Scientist: The target is a DUF1048 domain-containing protein from Weissella: MNLMNTFTKQLNEKKEYRAMVKRAEKLPADYFHAFKAIQSYAFTMGTIDWHLFDDVIDLLELGAAEQKPVKMIVGDDVAAFVDELIGEDRYDWQAKYRQRLNDYFKNR

The starting nanobody, numbered sequentially like the target, is: QVQLVETGGGLVQPGGSLRLSCTASGFDFSKKFMTWYRQAPGKQRELVAVILPGEATKNYTDSVRGRFTISRDNTKNMVYLQMNSLKPEDTAVYYCNVVKSDSWGQGTQVTVSS

Backbone model:
């Protein structure tokens, strides 16, 4: 993989991320606030692939278009909803922090 | 190309039950939200139920909550709608779809009439 292809890919990822955020900002207020809470939770829980947020926005847009309450779309246990979307595809912050602590004592 | 084939509709008396099936192809089924819609005569198509890829989270419009159950089999690329305690108001053509698809199957007619 040459450096130019890597650089172009990184720019495209950033452009896609900004587009995703702009889609979310167009949601009705209740839906947008729900998206922000979901996003914050998912990142805290170590989500690796932010593209799952495109799927979340797709579903929220559907719910808004159908004039449904947010809870019809995400359910009563929103954390469980988000956990199912993340699945096993998450960064293991606990393992990383454990390794950092152990490394500190190895490398004086 | 997204393809959706709905089956299982029929004529049933009020209080009866039906199980709808949907075979899906042309996309990565196991990673997508799946939906059921219905369209009653003279009305717009409306969302009825949603199921997440992991099968655990299932959400319903108020008019069917407690009576309908959406489920899926990711090994067979199938989604289902179990409809219990059917009412005349449930009479419609039922469609499955994947979220954001503009492709539709022929649907399956459900008629609830005494």
């Amino acid at each position: 993989m040459n450096l130019m292809n890597t650089f172009t890919k990184q720019l495209n990822e950033k452009k896609e991320y900004r587009a995703m955020v702009k889609r979310a900002e167009k949601l009705p207020a209740d839906y947008f606030h729900a998206f922000k809470a979901i996003q914050s939770y998912a990142f805290t829980m170590g989500t690796i692939d932010w593209h799952l947020f495109d799927d979340v926005i797709d579903l929220l847009e559907l719910g808004a278009a159908e004039q449904k309450p947010v809870k019809m779309i995400v359910g009563d246990d929103v954390a469980a909803f988000v956990d199912e979307l993340i699945g096993e595809d998450r960064y293991d912050w606990q393992a990383k922090y454990r390794q950092r602590l152990n490394d500190y004592f190895k490398n004086r | 190309q997204v393809q959706l084939v709905e089956t299982g509709g029929g004529l049933v008396q009020p209080g009866g039950s039906l199980r709808l099936s949907c075979t899906a192809s042309g996309f990565d089924f196991s990673k997508k939200f799946m939906t059921w819609y219905r369209q009653a005569p003279g009305k717009q198509r409306e969302l009825v139920a949603v199921i997440l890829p992991g099968e655990a989270t299932k959400n319903y419009t108020d008019s069917v909550r407690g009576r309908f159950t959406i489920s899926r089999d990711n090994t067979k690329n199938m989604v289902y709608l179990q409809m219990n305690s059917l009412k005349p108001e449930d009479t419609a053509v039922y469609y499955c779809n994947v979220v954001k698809s503009d492709s539709w199957g022929q649907g399956t007619q459900v008629t609830v009439s005494s």

Colleague: Every structure and outcome here reflects how a model predicts the interface, and none is a laboratory measurement.

Scientist: What does Gly54→Pro do in the binder's CDR2?

Colleague: It gives a large predicted loss. The backbone of Gly54 hydrogen-bonds to target Glu84, whereas the mutant cannot be placed reliably on the target. Proline has no amide hydrogen to donate and restricts backbone angles, either of which could spoil this turn.

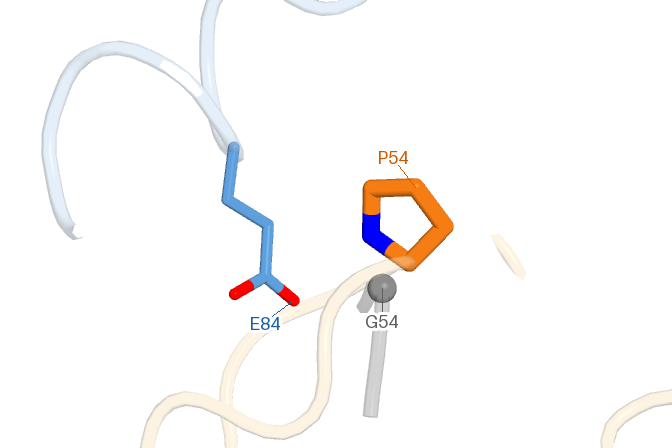
Gly54→Pro near target Glu84, overlaid on the parent's pose, with the old side chain in gray, the new in orange and target residues in blue. Throughout, dashed lines are the polar contacts of just the one model drawn; the text goes by what most predictions agree on, which may be fewer bonds.

Scientist: And Pro53→Asn + Thr57→Ile + Asn59→Leu, all in CDR2?

Colleague: That mutant is less likely to bind, by the model. In the parent sequence, Pro53 grazes target Glu84 and Leu85, Thr57 hydrogen-bonds to Glu84, and Asn59 rests on target Met72 while bonding to the backbone of Ile73. The mutant's position is uncertain. Removing two polar side chains may cost those bonds, but no single substitution can be blamed.

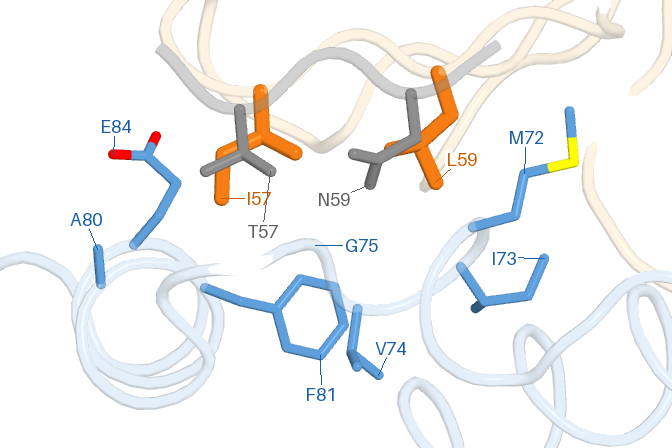
Thr57→Ile and Asn59→Leu, with target Met72, Ile73, Phe81 and Glu84.

Scientist: What about Lys100→Pro in CDR3?

Colleague: It is predicted to boost binding. Lys100 forms a salt bridge with target Asp58, but also lies near the like charge of target Arg23. Proline gives up both the attraction and the repulsion while still lying against Asp58, and the binder's neighboring Val99 now reaches target Leu62. The ring may hold the loop in a suitable shape. This becomes the parent sequence.

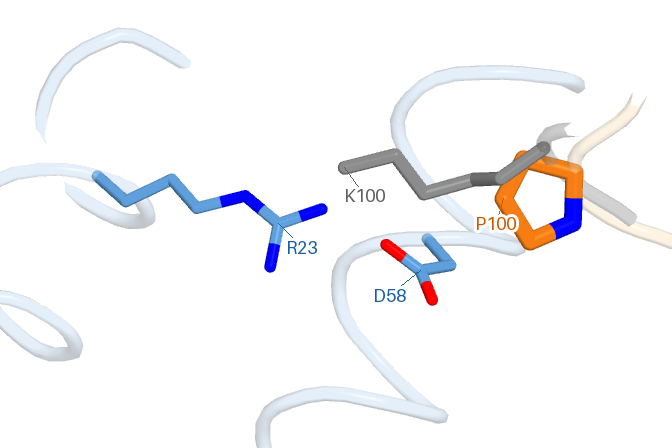
Lys100→Pro beside target Arg23 and Asp58.

Scientist: Suppose we follow that with Pro100→Phe?

Colleague: The predicted loss is large. Proline fits against target Asp58, but phenylalanine yields no dependable arrangement of the complex. Its bulk may be awkward here, and it lacks proline's hold on the backbone.

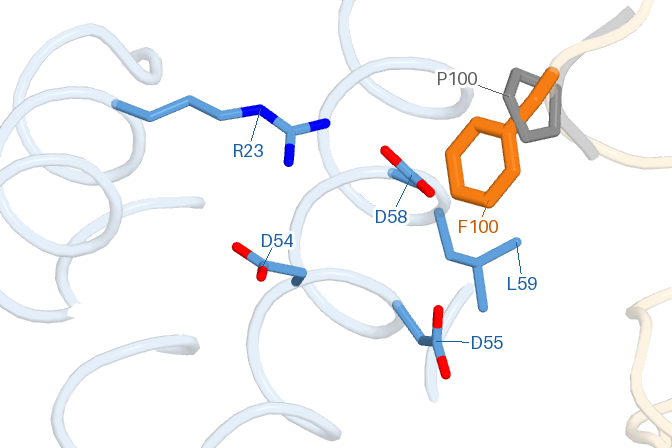
Pro100→Phe overlaid on the parent's pose, near target Arg23, Asp55, Asp58 and Leu59.

Scientist: How does Leu52→Val fare in CDR2?

Colleague: It is predicted to diminish binding. Leu52 touches Phe81, Glu84 and Leu85 on a target helix, and the shorter valine misses Leu85. The binder's Phe33 picks up contact with Phe81, but that apparently does not make up for leucine's reach.

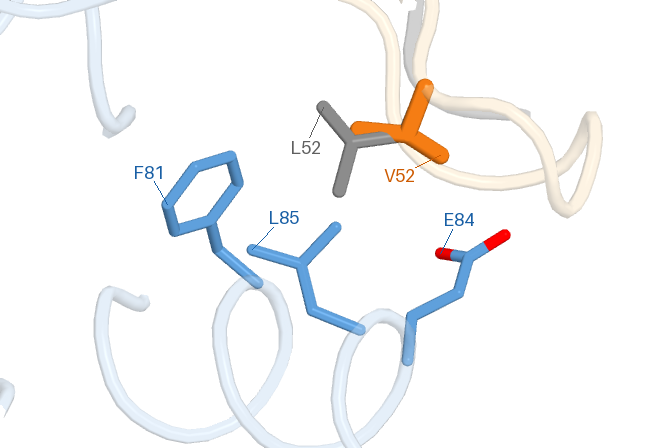
Leu52→Val against target Phe81, Glu84 and Leu85.

Scientist: And Ala56→Ile, further along that loop?

Colleague: That mutant is more likely to bind, by the model, and becomes the parent sequence. Both residues hydrogen-bond to target Glu84 through their backbone, so the contacts do not explain the gain.

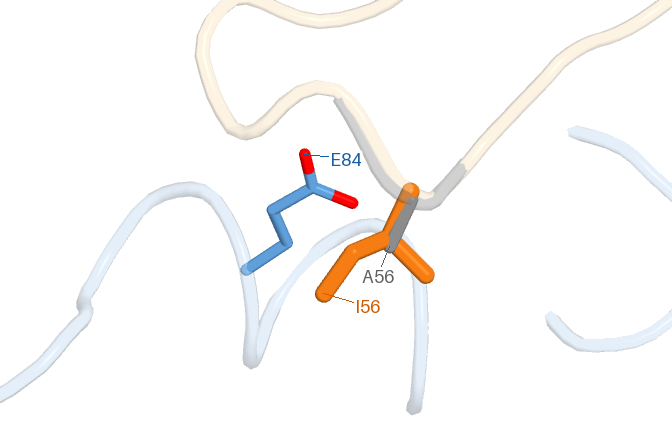
Ala56→Ile beside target Glu84.

Scientist: What happens with Phe33→Arg + Ile56→Lys + Asn59→Trp?

Colleague: Predicted binding falls sharply, and the model finds no convincing placement. In the parent, Phe33 of CDR1 nestles among target Asp55, Leu59, Phe81 and Leu85, while CDR2's Ile56 and Asn59 bond to target Glu84 and Ile73. Arginine's charge may be unwelcome in that largely nonpolar patch, though the three effects cannot be separated.

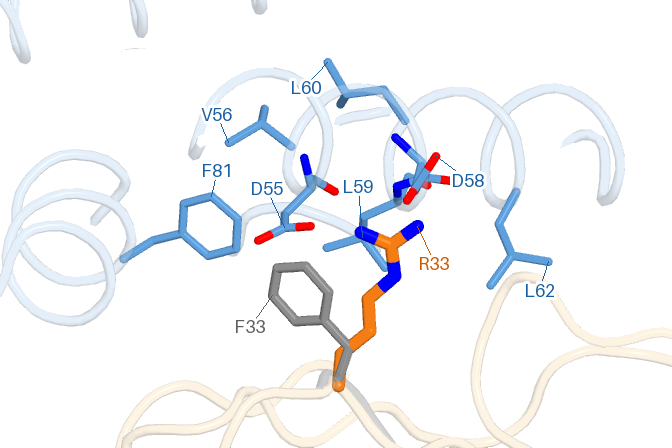
Phe33→Arg overlaid on the parent's pose, near target Asp55, Leu59 and Phe81.

Scientist: What about Thr57→Val in CDR2?

Colleague: Predicted binding is essentially unchanged, so the parent keeps threonine. Valine has a similar shape but no hydroxyl, and loses the side-chain hydrogen bond to target Glu84. It retains the backbone bond and the contact with target Phe81, and adds packing against Ala80 and Glu84. The trade appears roughly even.

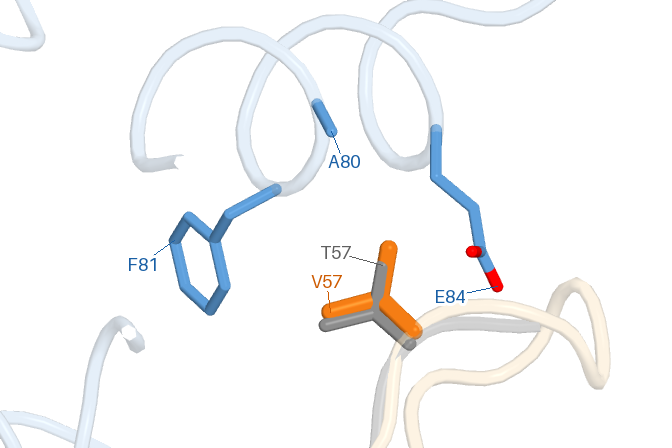
Thr57→Val with target Ala80, Phe81 and Glu84.

Scientist: And Asn59→Val, at the end of CDR2?

Colleague: A large predicted loss. Asparagine's side chain hydrogen-bonds to the backbone of target Ile73, whereas valine can only lean on that residue. Framework contacts disappear too: binder Tyr37 no longer touches target Glu66, binder Leu47 loses its backbone bond to Glu66, and binder Glu46 loses its salt bridge with target Lys68. Asn59 may help align this whole side of the interface.

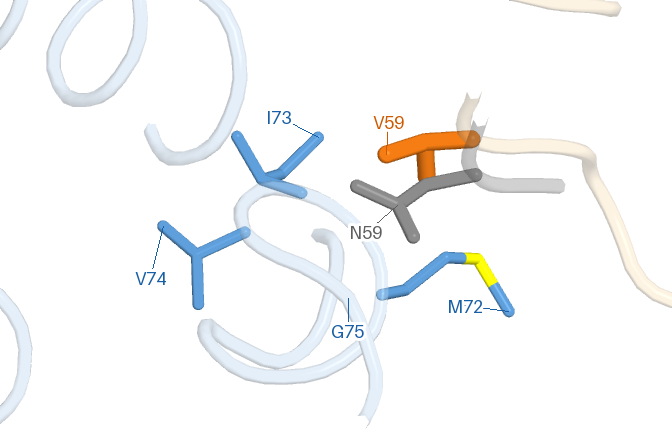
Asn59→Val near target Met72, Ile73, Val74 and Gly75.

Scientist: What does Val99→Asn do in CDR3?

Colleague: The mutant is far less likely to bind, by the model. Val99 sits against target Asp58, Leu59 and Leu62, and with asparagine the binder's placement becomes doubtful. A polar amide probably suits those two leucines poorly, since they offer no side-chain hydrogen bonds to replace water.

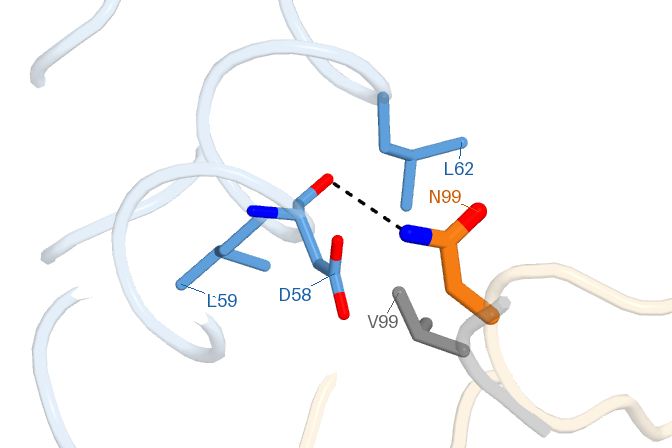
Val99→Asn with target Asp58, Leu59 and Leu62.

Scientist: And next door, Pro100→Asn?

Colleague: It is predicted to diminish binding greatly. Asparagine keeps the contact with target Asp58 and even adds a hydrogen bond to it. In the framework, Leu47 gains contact with target Leu62 while Tyr37 loses target Glu66. The extra bond seems worth less than proline's control of the loop.

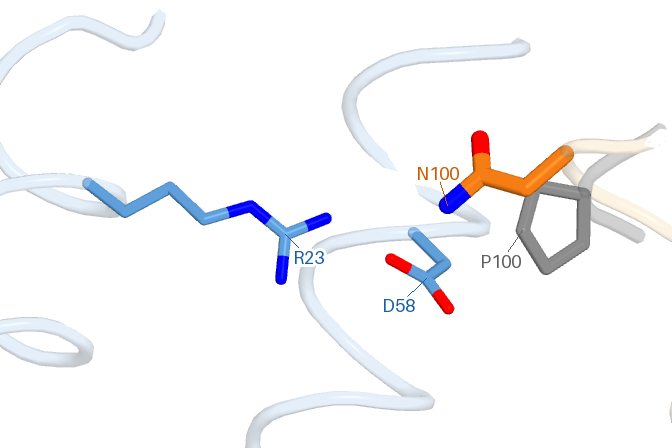
Pro100→Asn beside target Arg23 and Asp58.

Scientist: How about Asp28→Thr in CDR1?

Colleague: The prediction hardly moves, and the parent stays as it is. Neither residue makes a lasting contact with the target, which probably explains why removing the charge matters so little.

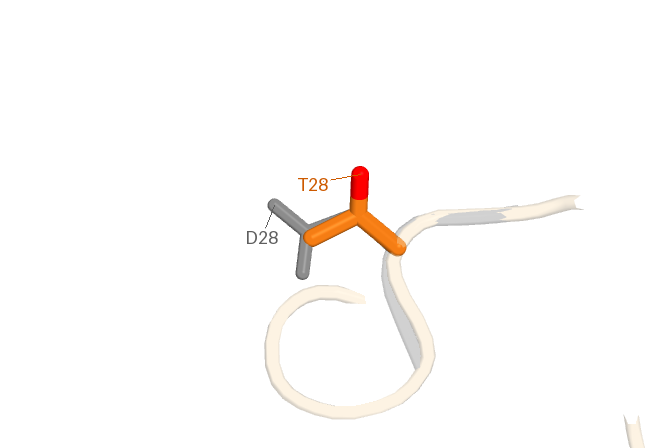
Asp28→Thr, with no target residue close enough to be drawn.

Scientist: What comes of Pro100→Ala?

Colleague: The model predicts a steep loss. Alanine only brushes target Asp58, where proline sits firmly, although binder Leu47 gains contact with target Leu62. Since a small, neutral residue also fares badly, avoiding bulk or charge seems insufficient. The ring itself probably matters.

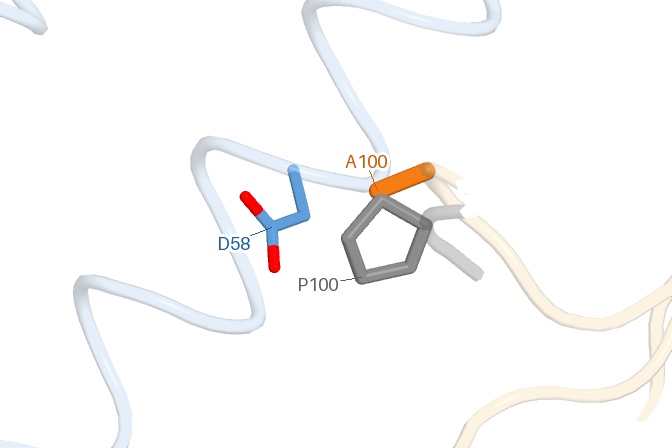
Pro100→Ala beside target Asp58.

Scientist: And Phe33→Tyr in CDR1?

Colleague: That substitution makes binding much less likely, by the model. Tyrosine still touches target Asp55, Leu59 and Leu85, and adds a hydrogen bond to the backbone of Asp55, but it loses target Phe81. Binder Leu47 also gains contact with target Leu62. Accommodating the hydroxyl may shift the ring from its best seat in this nonpolar patch.

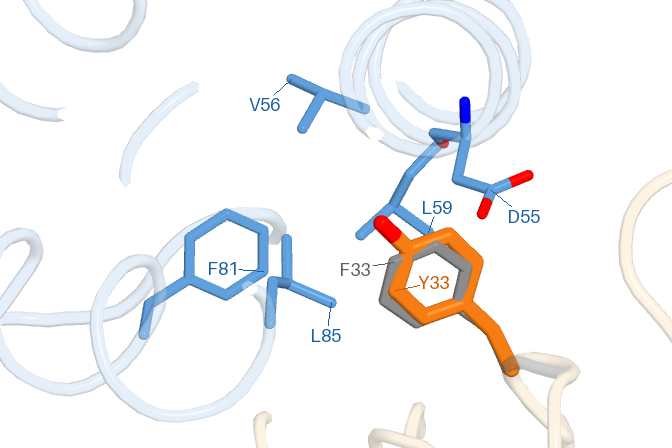
Phe33→Tyr among target Asp55, Leu59, Phe81 and Leu85.

Scientist: What about Phe33→Tyr + Gly54→Asp + Pro100→His?

Colleague: Together they bring a large predicted loss, with no trustworthy pose. They alter CDR1's ring against target Leu59 and Phe81, CDR2's turn bonded to Glu84, and CDR3's contact with Asp58. Tyrosine is already unfavorable alone, and the new aspartate could repel Glu84, but each one's share is unknown.

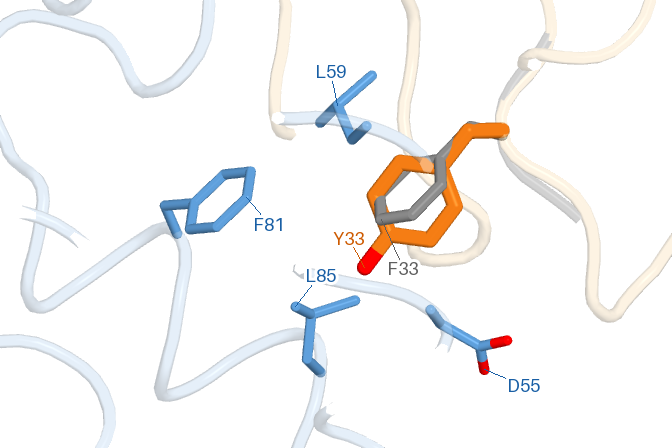
Phe33→Tyr overlaid on the parent's pose, with target Asp55, Leu59, Phe81 and Leu85.

Scientist: And Pro100→Asp?

Colleague: Predicted binding drops steeply, and the binder has no well-defined placement. Aspartate would put a negative charge where proline meets target Asp58. Repulsion may add to the cost of losing the ring, which the neutral replacements also appear to pay.

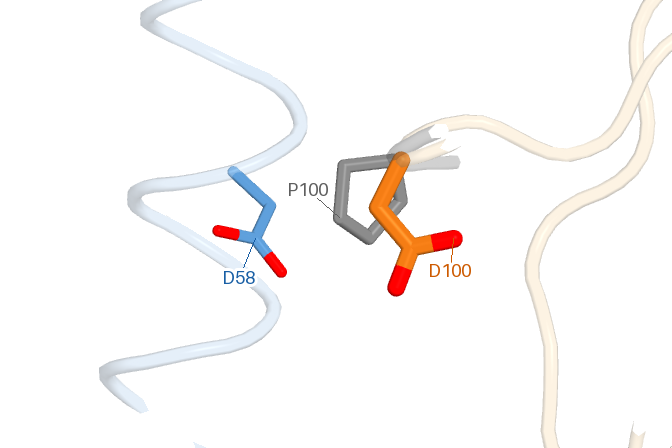
Pro100→Asp beside target Asp58.

Scientist: How does Asp28→Thr + Glu55→Gly + Thr57→Val turn out?

Colleague: It is a predicted gain, and all three enter the parent sequence. Thr28 makes no steady contact, Gly55 in CDR2 keeps the backbone bond to target Glu84, and Val57 again trades a side-chain bond for wider packing on target Ala80, Phe81 and Glu84. Binder Pro53 now settles against target Leu85. Glycine might ease the turn or remove repulsion with Glu84. But although the other two substitutions change little individually, Glu55→Gly is not seen alone, so the gain belongs to the combination.

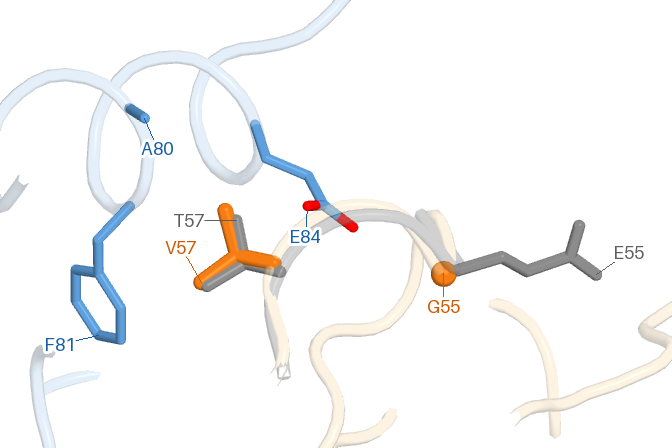
Glu55→Gly and Thr57→Val near target Ala80, Phe81 and Glu84.

Scientist: What about Thr28→Asp + Leu52→Asn + Val57→Thr?

Colleague: This mutant is less likely to bind, by the model. Asp28 remains out of steady contact, and Thr57 regains its side-chain bond to target Glu84 but leaves Ala80. Asn52 also bonds to Glu84, yet loses target Leu85, and binder Val50 loses target Leu59. As with valine at position 52, lost nonpolar packing is a plausible cause, though that substitution is not isolated here.

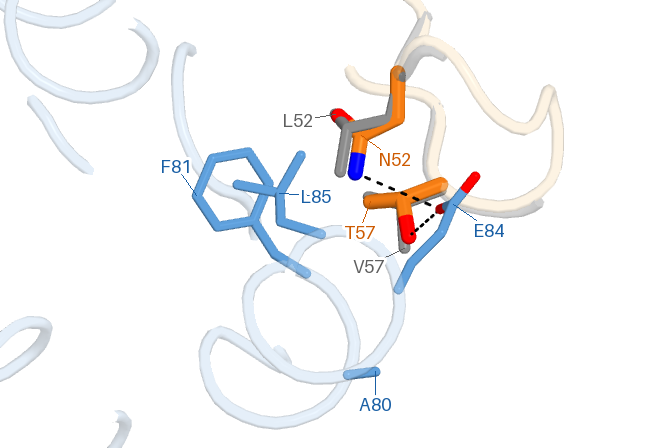
Leu52→Asn and Val57→Thr with target Ala80, Phe81, Glu84 and Leu85.

Scientist: And Val50→Thr, at the start of CDR2?

Colleague: It is predicted to diminish binding. Val50 rests against target Leu59, while threonine only skims Leu59 and Ile73, and binder Leu47 gains contact with target Leu62. With the shapes so similar, the likely cost is a hydroxyl in nonpolar surroundings. The parent keeps valine.

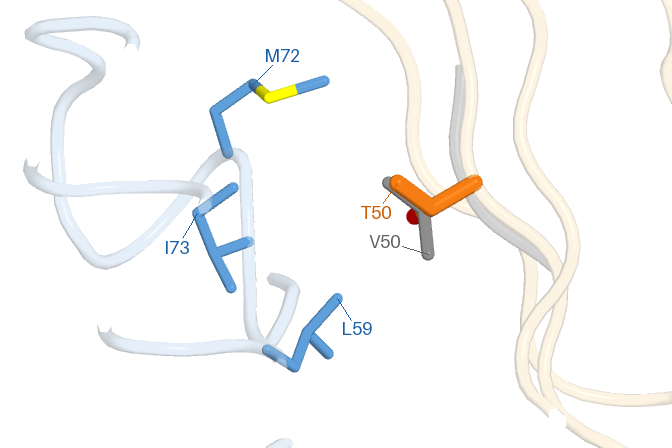
Val50→Thr near target Leu59, Met72 and Ile73.

Scientist: Which design comes out best overall?

Colleague: The one carrying Asp28→Thr + Glu55→Gly + Ala56→Ile + Thr57→Val + Lys100→Pro. It shows a large predicted gain over the start, and the model is confident of its interface. Its sequence is: QVQLVETGGGLVQPGGSLRLSCTASGFTFSKKFMTWYRQAPGKQRELVAVILPGGIVKNYTDSVRGRFTISRDNTKNMVYLQMNSLKPEDTAVYYCNVVPSDSWGQGTQVTVSS

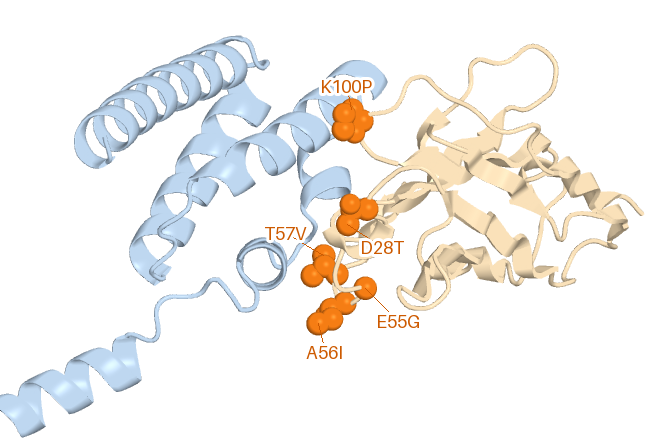
The final complex, with the target in pale blue, the binder in pale orange and the side chains that differ from the start as orange spheres.

Scientist: So what does this target want from a binder?

Colleague: The predictions favor nonpolar side chains against the target's helical patch of Leu59, Leu62, Phe81 and Leu85: binder Phe33, Val50, Leu52 and Val99. Proline is preferred at binder position 100, beside target Asp58.

Around that core, the backbone of binder residues 54 to 57 holds target Glu84. The favored loop has glycine at 54 and 55, isoleucine at 56, and valine at 57, where threonine does about as well. Binder Asn59 supplies a polar link to the backbone of target Ile73. In the framework, Tyr37 and Leu47 meet target Glu66, while Glu46 and Thr61 engage target Lys68, although no mutant changes those four.

The predictions argue against adding polarity to the nonpolar core, shortening Leu52, putting proline at 54, or giving up Asn59 or Pro100. An extra hydrogen bond is no guarantee of a predicted gain when it comes at the expense of packing or loop shape.